User: The target is a bacterial protein containing a polymerase beta nucleotidyltransferase domain, possibly just one domain of it, and the binder is a nanobody.

Target sequence: MDAAAHPALARLVALGGQDPDVLAVLLFGSRARGEASPESDIDVCLVLAGEPRSDLERAQKRLDYLAYSDLDVAVFQSLPLHIRSRVLKEGQVLFARDEEALYDVAFRTARAWEGFRHIHRQYLDEVSRG

Starting nanobody: QVQLQESGGGLVQAGGSLRLSCAASGYTISNLYTGWYRQAPGKEREFVAAITLSGRPDYADSVKGRFTISRDNAKNTVYLQMNSLKPEDTAVYYCAAVGLVRGLQMYWGQGTQVTVSS

The predicted pose of the binder on its target:
């Protein structure tokens, strides 16, 4: 909400706005999951634009932004589906290059999550050795 | 604050037609990515149809050719025309939308019952 009160956040938003690979920058506030989760501490989430990218390309983009500030940065397309759904639900959009494209991402994520919810719950219940 | 109100549900014989309406308030419908979901007894909520901000429709395979989604910006309303209804279409139908209000989450209506009898 108030990026001006957080200079590091304002700088990340500005960097994202100048980066044609970035469709949107979301603020994802403190996350309280009832149990351990590797995605519970995301501060900023980058939604990347355009063509599918390799895991390496997404990781490099994340590292570029991490080098720029102390904020924790995630790439949306690298997150598990249930976390992507939560980021969209709970996150605040600080920048969007193309609102219709972002709404497409949000709607398709929600659509996929609705179709996957029972499988995801069952998988979590079976959290045993891989 | 986005509010969605469905109407037009009811009891209809197999092969019949119904037209559902989803009236939006608190936001302009042309700024919402709007669609329909349905939930039959004992099942998860499933996607039916959606219309993009630019007006492009998308449909679940099970309803293609039978259902048509449309939007009337002047009435701030999205419609679902349901033809050739089957007993399998029996469900509570929910209007759903995404818009930049407070985050990017689905907003849901209260639902309207559609019952198709054989």
């Amino acid at each position: 909400m108030d990026a001006a009160a957080h200079p590091a956040l304002a700088r990340l938003v500005a960097l994202g706005g100048q980066d044609p690979d970035v469709l949107a920058v979301l603020l994802f506030g403190s996350r309280a999951r009832g149990e351990a989760s590797p995605e519970s501490d995301i501060d900023v989430c980058l939604v990347l634009a355009g063509e599918p990218r390799s895991d390496l390309e997404r990781a490099q983009k994340r590292l570029d932004y991490l080098a720029y500030s102390d904020l924790d940065v995630a790439v949306f397309q690298s997150l598990p589906l249930h976390i992507r759904s939560r980021v969209l639900k709970e996150g605040q959009v600080l920048f969007a290059r193309d609102e219709e494209a972002l709404y497409d991402v949000a709607f398709r994520t929600a659509r996929a999550w609705e179709g996957f919810r029972h499988i995801h719950r069952q998988y979590l219940d079976e959290v045993s050795r891989g | 604050q986005v509010q969605l109100q469905e109407s037009g549900g009811g009891l209809v014989q197999a092969g019949g037609s119904l037209r559902l309406s989803c009236a939006a308030s608190g936001y302009t419908i042309s700024n919402l990515y709007t669609g329909w979901y349905r939930q039959a007894p004992g099942k998860e909520r499933e996607f039916v149809a959606a219309i993009t901000l630019s007006g492009r429709p998308d449909y679940a395979d099970s309803v293609k050719g039978r259902f048509t989604i449309s939007r009337d910006n002047a009435k701030n309303t999205v419609y679902l025309q349901m033809n050739s209804l089957k007993p399998e279409d029996t469900a509570v139908y929910y209007c759903a939308a995404v818009g930049l209000v407070r985050g990017l989450q689905m907003y849901w209506g209260q639902g309207t019952q559609v019952t198709v009898s054989s």

Where does the nanobody sit?

Model: It covers a mostly helical site on the target, including Leu88, Lys89, Val93 on a strand, and the stretch from Glu100 to His118. Numbering runs sequentially along each chain, with no antibody scheme. None of these binders has been made or tested, so all structures and binding effects are computed. Each mutant is compared with the incumbent, the best design so far.

User: What does L104P do?

Model: The binder's Leu104, in CDR3, packs against target Leu88, Val93, Leu102 and Tyr103, and shares a backbone hydrogen bond with Leu88. With proline, the modelled interaction gets weaker and no reliable pose emerges. Proline lacks an amide hydrogen and constrains the chain, which may disrupt that backbone pairing.

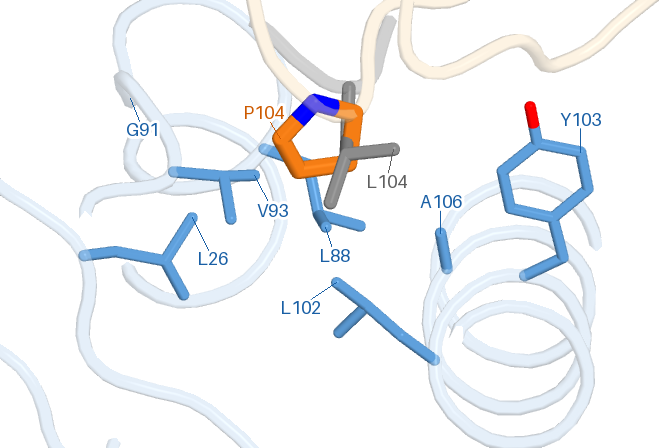
L104P near target Leu88, Val93, Leu102 and Tyr103, with the old side chain gray, the new one orange and target residues blue. Each close-up shows one of several predicted models, with close polar atoms joined by dashes; only those that persist from model to model count as bonds in the text.

User: And G99L?

Model: Gly99 in CDR3 only grazes target Tyr103. Predicted affinity holds steady, so the incumbent stays. Leucine is just as peripheral. Elsewhere, binder Arg56 gains a salt bridge to target Glu100 and binder Leu100 reaches Leu102, while binder Leu104 loses most of its packing. These shifts may cancel.

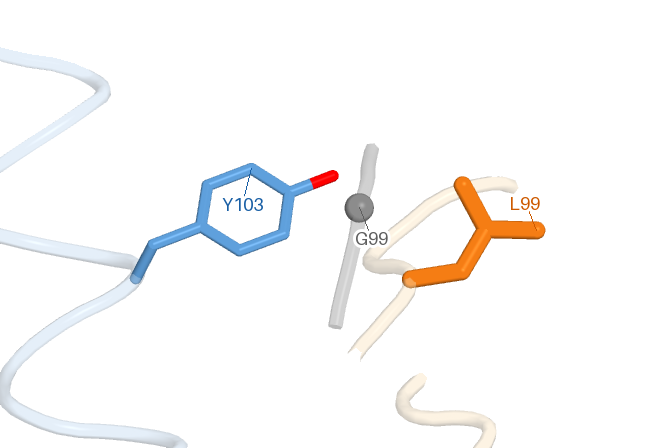
G99L beside target Tyr103.

User: What about L53I in CDR2?

Model: Leu53 rests against target Glu100 and Tyr103. Predicted binding is about the same, and the replacement is not kept. Isoleucine preserves size and hydrophobicity, which could explain it, though its pose is too uncertain to say whether the contacts survive.

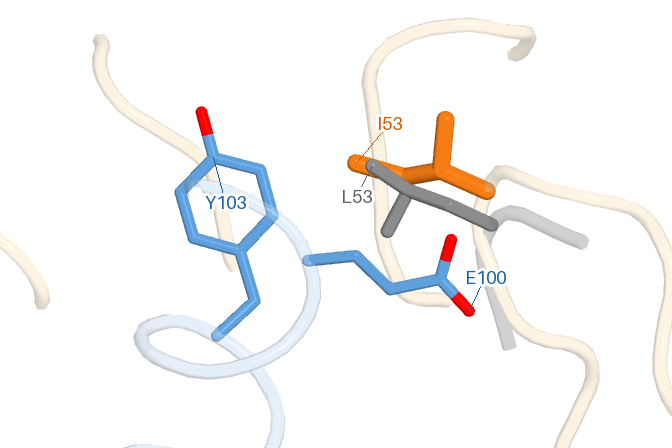
L53I with target Glu100 and Tyr103.

User: How does V98Q fare?

Model: Val98 in CDR3 lies against target Phe107. Glutamine is predicted to diminish binding. There is no dependable pose to inspect, but a polar amide is plausibly a poor partner for this hydrophobic surface.

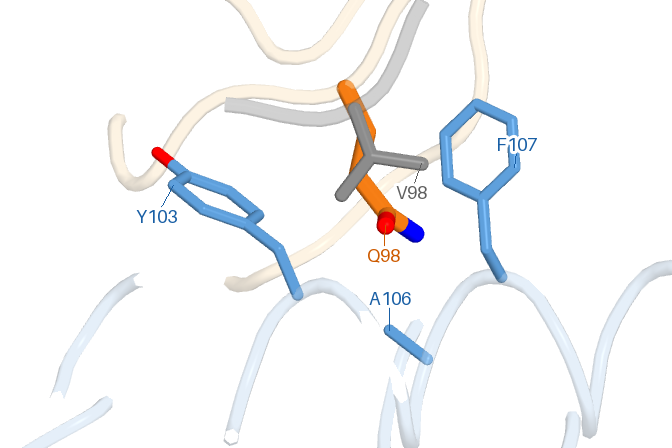
V98Q with target Tyr103, Ala106 and Phe107.

User: What happens with L53G?

Model: This removes the leucine side chain that meets target Glu100 and Tyr103. Predicted affinity falls, and the binder's placement is uncertain. Since isoleucine is tolerated, the position probably needs some nonpolar bulk, though glycine could also loosen the loop.

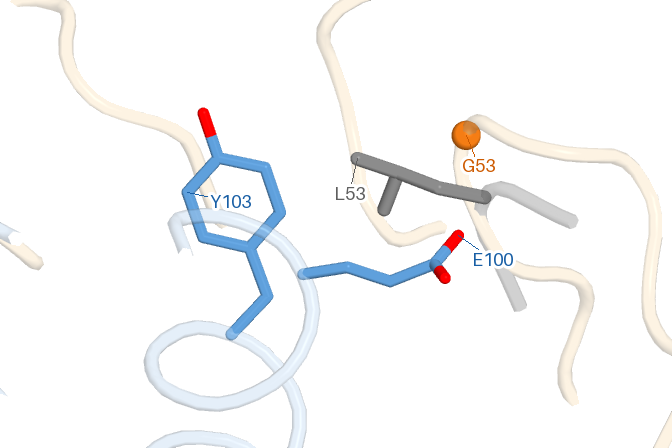
L53G next to target Glu100 and Tyr103.

User: And R102G?

Model: The binder's Arg102, in CDR3, only brushes target Lys89. The modelled interaction is essentially unchanged, and arginine stays. Glycine remains at the margin. Binder Leu100 loses its packing on Val93 and its hydrogen bond to Tyr103, while Trp108 picks up target Glu114. The arginine itself seems to contribute little.

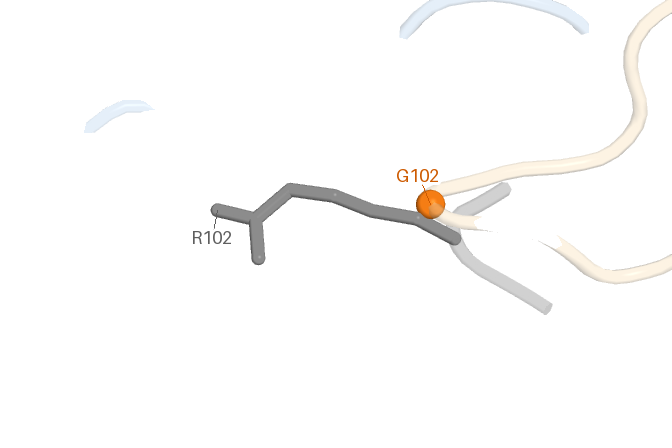
R102G, with no target residue close enough to be drawn.

User: What comes of D58Y?

Model: Asp58 in CDR2 forms a salt bridge with target Arg111. With tyrosine there, the modelled interaction gets weaker. The pose is unresolved, but a neutral ring cannot make that charge pair, which is the likely cost.

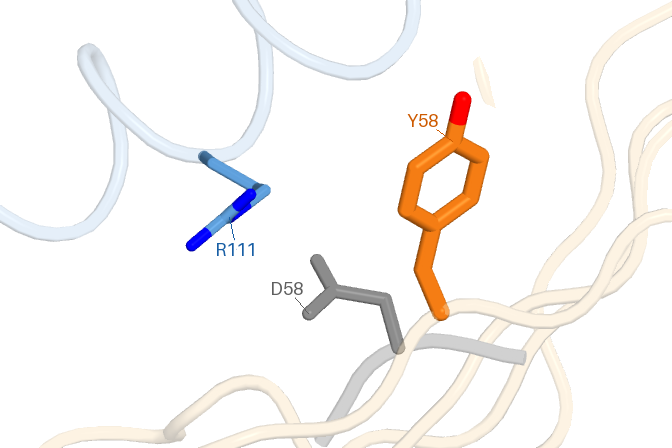
D58Y opposite target Arg111.

User: How about N31Y?

Model: Asn31 in CDR1 makes only glancing contact with target Tyr103. The replacement is predicted to diminish binding and yields no trustworthy pose. The contacts do not explain the loss.

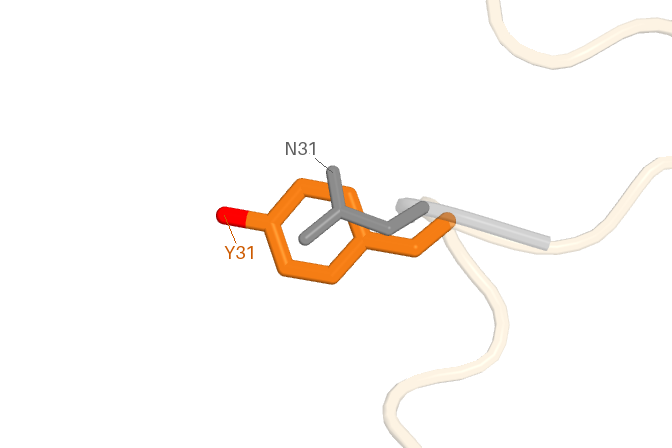
N31Y, with no target residue near enough to show.

User: What does L104Y do?

Model: Leu104 sits among target Leu88, Val93, Leu102 and Tyr103, its backbone bonded to Leu88. Predicted affinity rises, and this mutant becomes the incumbent. Tyrosine keeps all those contacts and also reaches Ala106, so the ring probably fills the hydrophobic pocket more completely. Binder Gln105 gains a hydrogen bond to the Lys89 backbone and Trp108 meets Glu114, while binder Leu100 and Met106 let go of Val93 and Phe107, respectively.

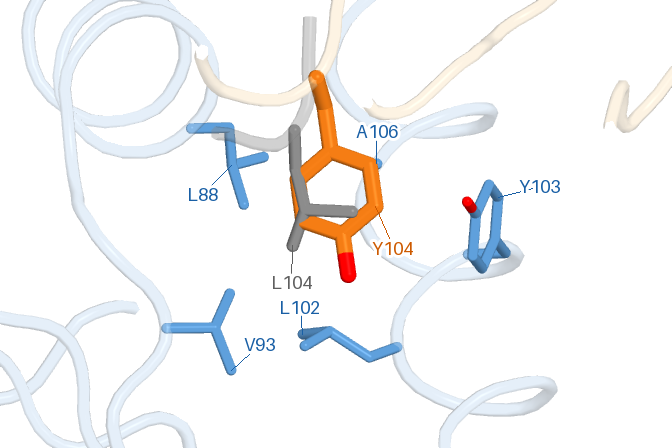
L104Y among target Leu88, Val93, Leu102, Tyr103 and Ala106.

User: And V98L on that background?

Model: Val98 packs only on target Phe107. Leucine is predicted to boost binding, so the incumbent now carries V98L/L104Y. The longer side chain spans target Tyr103, Ala106 and Phe107, although binder Met106 loses touch with Ala110. Given the glutamine result, extra reach seems useful when it is nonpolar.

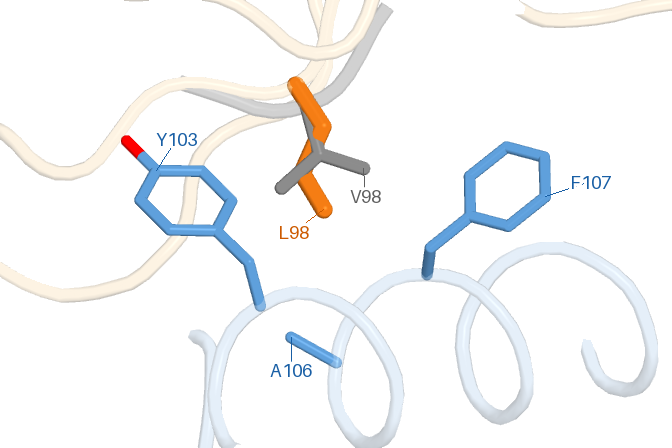
V98L against target Tyr103, Ala106 and Phe107.

User: What about Y104W?

Model: In the incumbent, Tyr104 contacts target Leu88, Leu102, Tyr103 and Ala106. The modelled interaction gets weaker with tryptophan. It retains these partners and the backbone bond, and adds Val93. However, binder Leu98 loses Tyr103, and Gln105 loses its hydrogen bond to Lys89. The larger ring may fit only by displacing the surrounding loop.

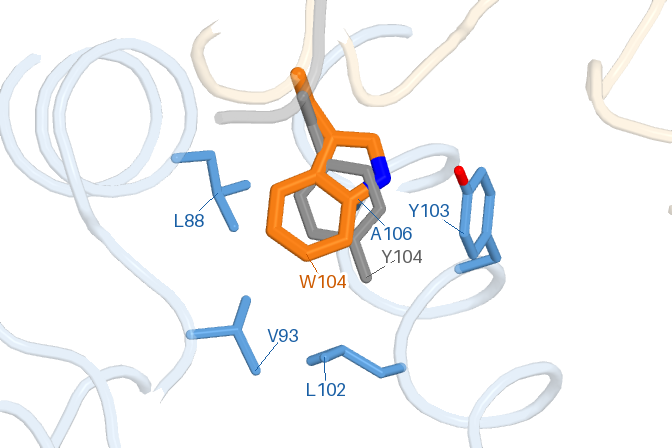
Y104W amid target Leu88, Val93, Leu102, Tyr103 and Ala106.

User: How does Y104E compare?

Model: Glutamate replaces the ring lying against target Leu88, Leu102, Tyr103 and Ala106. Predicted affinity falls sharply, and no convincing pose remains. Burying a carboxylate among these side chains would probably strip away its water with little compensation.

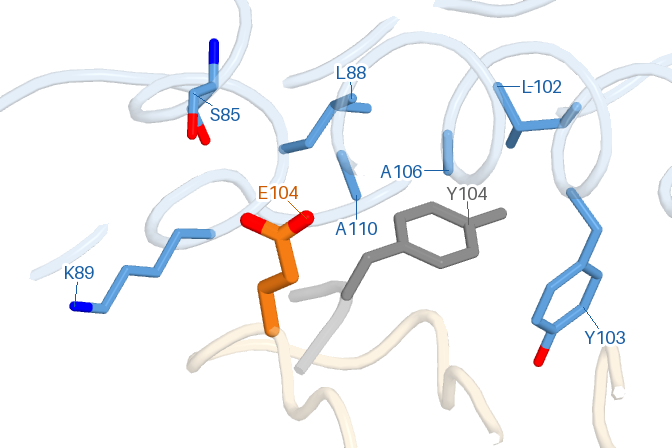
Y104E with target Leu88, Lys89, Leu102, Tyr103 and Ala106.

User: And Y104F?

Model: This removes only the hydroxyl from the tyrosine in that same pocket. The modelled interaction gets stronger, making V98L/L104F the incumbent. Phenylalanine keeps the same packing partners and the Leu88 backbone bond, while binder Leu98 slips off Tyr103. No new contact explains the gain. The hydroxyl has no evident hydrogen-bond partner, so a wholly nonpolar ring may be easier to bury.

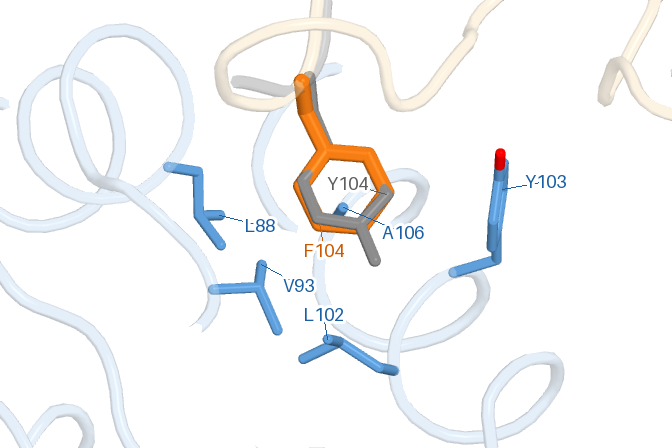
Y104F surrounded by target Leu88, Val93, Leu102, Tyr103 and Ala106.

User: What happens next door, with G103N?

Model: The binder's Gly103 skims target Leu88, Lys89 and Gly91. Asparagine is predicted to diminish binding greatly. It packs on Lys89 and hydrogen-bonds to its backbone, and binder Arg102 pairs with the Val93 backbone. Yet binder Tyr33 and Ser54 each lose a hydrogen bond to target Glu100. Glycine may permit a loop shape that asparagine strains, shifting the whole binder despite the local gains.

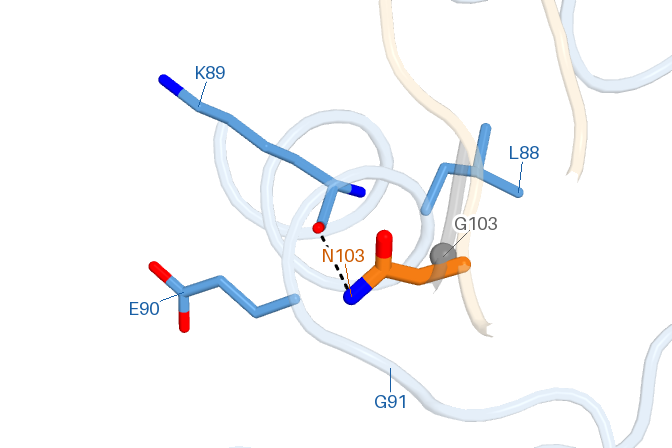
G103N alongside target Leu88, Lys89, Glu90 and Gly91.

User: What does L100I do?

Model: The binder's Leu100, in CDR3, packs on target Val93 and Tyr103, and its backbone hydrogen-bonds to Tyr103. Predicted affinity falls steeply. Isoleucine keeps both Tyr103 interactions but misses Val93. Branching close to the backbone may fit poorly here. The lost contact alone is an incomplete explanation, since R102G and L104Y also lose it without a net penalty.

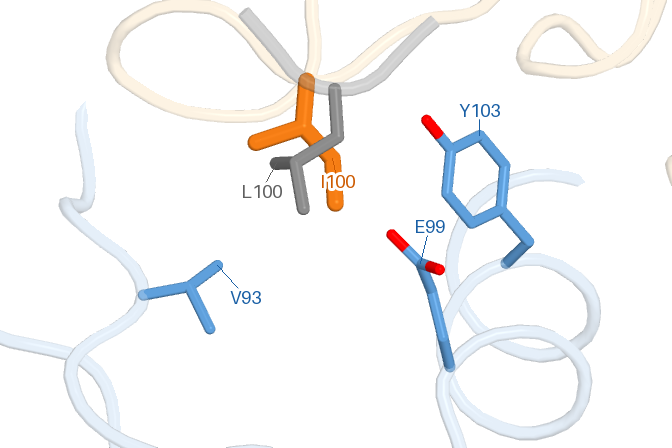
L100I near target Val93, Glu99 and Tyr103.

User: How about F104V?

Model: Phe104 nestles against target Leu88, Leu102, Tyr103 and Ala106. With valine, the modelled interaction gets much weaker, and the pose cannot be trusted. Valine is probably too short to fill the pocket, so hydrophobicity alone seems insufficient.

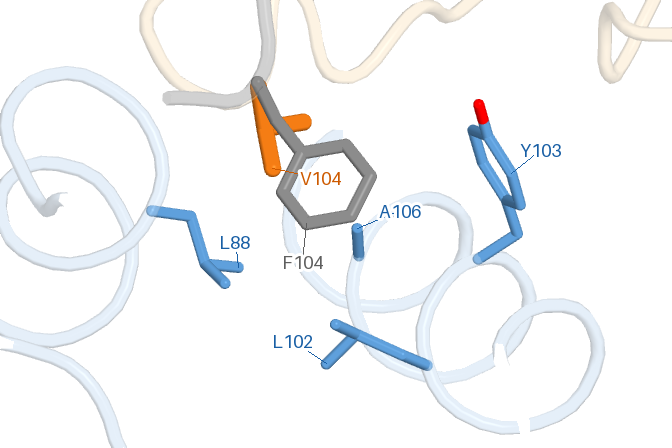
F104V with target Leu88, Leu102, Tyr103 and Ala106.

User: What does G99L do in the present incumbent?

Model: Gly99 still makes only faint contact with target Tyr103. Again predicted affinity hardly moves, and glycine stays. Leucine adds no real contact itself. Binder Tyr37 gains Phe107, Leu98 regains Tyr103 and Arg102 bonds to the Val93 backbone, while Tyr33 loses its bond to the Glu100 backbone. Both backgrounds suggest that this position has room for bulk but little use for it.

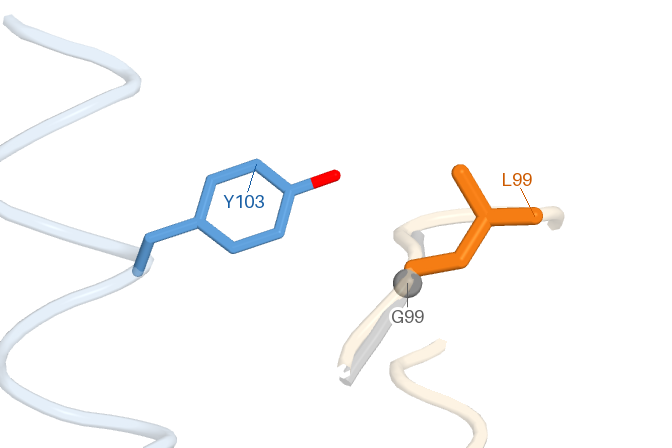
G99L in the V98L/L104F background, beside target Tyr103.

User: And L100Y?

Model: Binder Leu100 bridges target Val93 and Tyr103. The modelled interaction stays about level, leaving the incumbent in place. Tyrosine packs on Val93, hydrogen-bonds to its backbone and keeps the backbone bond to Tyr103, but no longer packs on that ring. Binder Tyr37 moves from Glu114 to Phe107, Met106 regains Phe107, Thr52 packs on Glu100, and Tyr33 loses its bond to Glu100. The trade appears even, and unlike isoleucine, tyrosine shares leucine's unbranched beta carbon.

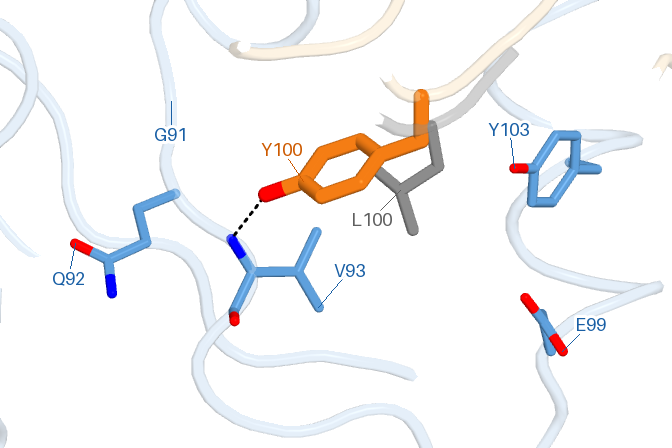
L100Y with target Gly91, Gln92, Val93, Glu99 and Tyr103.

User: Which design is best overall?

Model: It is V98L/L104F, which has a confidently modelled interface and is predicted to bind far more strongly than the starting nanobody.

Final sequence: QVQLQESGGGLVQAGGSLRLSCAASGYTISNLYTGWYRQAPGKEREFVAAITLSGRPDYADSVKGRFTISRDNAKNTVYLQMNSLKPEDTAVYYCAALGLVRGFQMYWGQGTQVTVSS

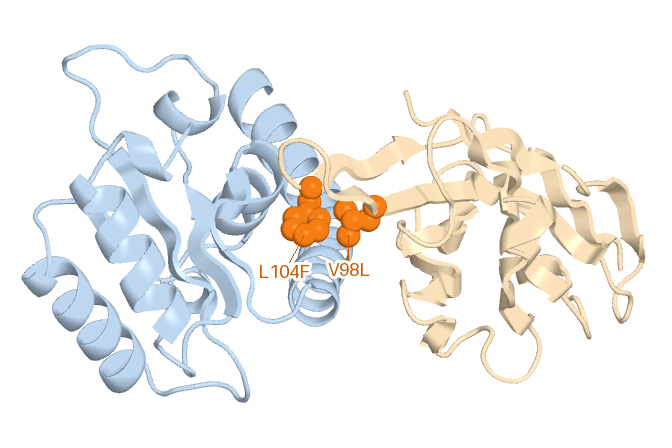
The whole final complex, with the target pale blue, the binder pale orange and the side chains changed by V98L/L104F as orange spheres.

User: So what does this target want from a binder?

Model: The predictions favor well-fitted nonpolar side chains in CDR3. Binder position 104 does best with phenylalanine, filling the pocket of target Leu88, Leu102, Tyr103 and Ala106 while its backbone pairs with Leu88. Position 98 favors leucine against target Ala106 and Phe107. Position 100 accepts leucine or tyrosine reaching target Val93, and position 53 accepts leucine or isoleucine.

Around this core, the predictions favor keeping binder Gly103, Asn31 and the Asp58 salt bridge to target Arg111. In the final model, binder Tyr33, Thr52, Ser54 and Arg56 also engage target Glu100, with Tyr33 and Arg56 reaching Asp104, while Tyr33, Phe47 and Ala50 cover Phe107. Those residues are never varied, so their individual worth is unknown. Binder positions 99 and 102 appear tolerant.

The predictions argue against proline, negative charge, or too little or too much bulk at 104, and against a polar amide at 98, isoleucine at 100 or glycine at 53. Extra local contacts are no guarantee of higher predicted affinity when the rest of the interface shifts to make room.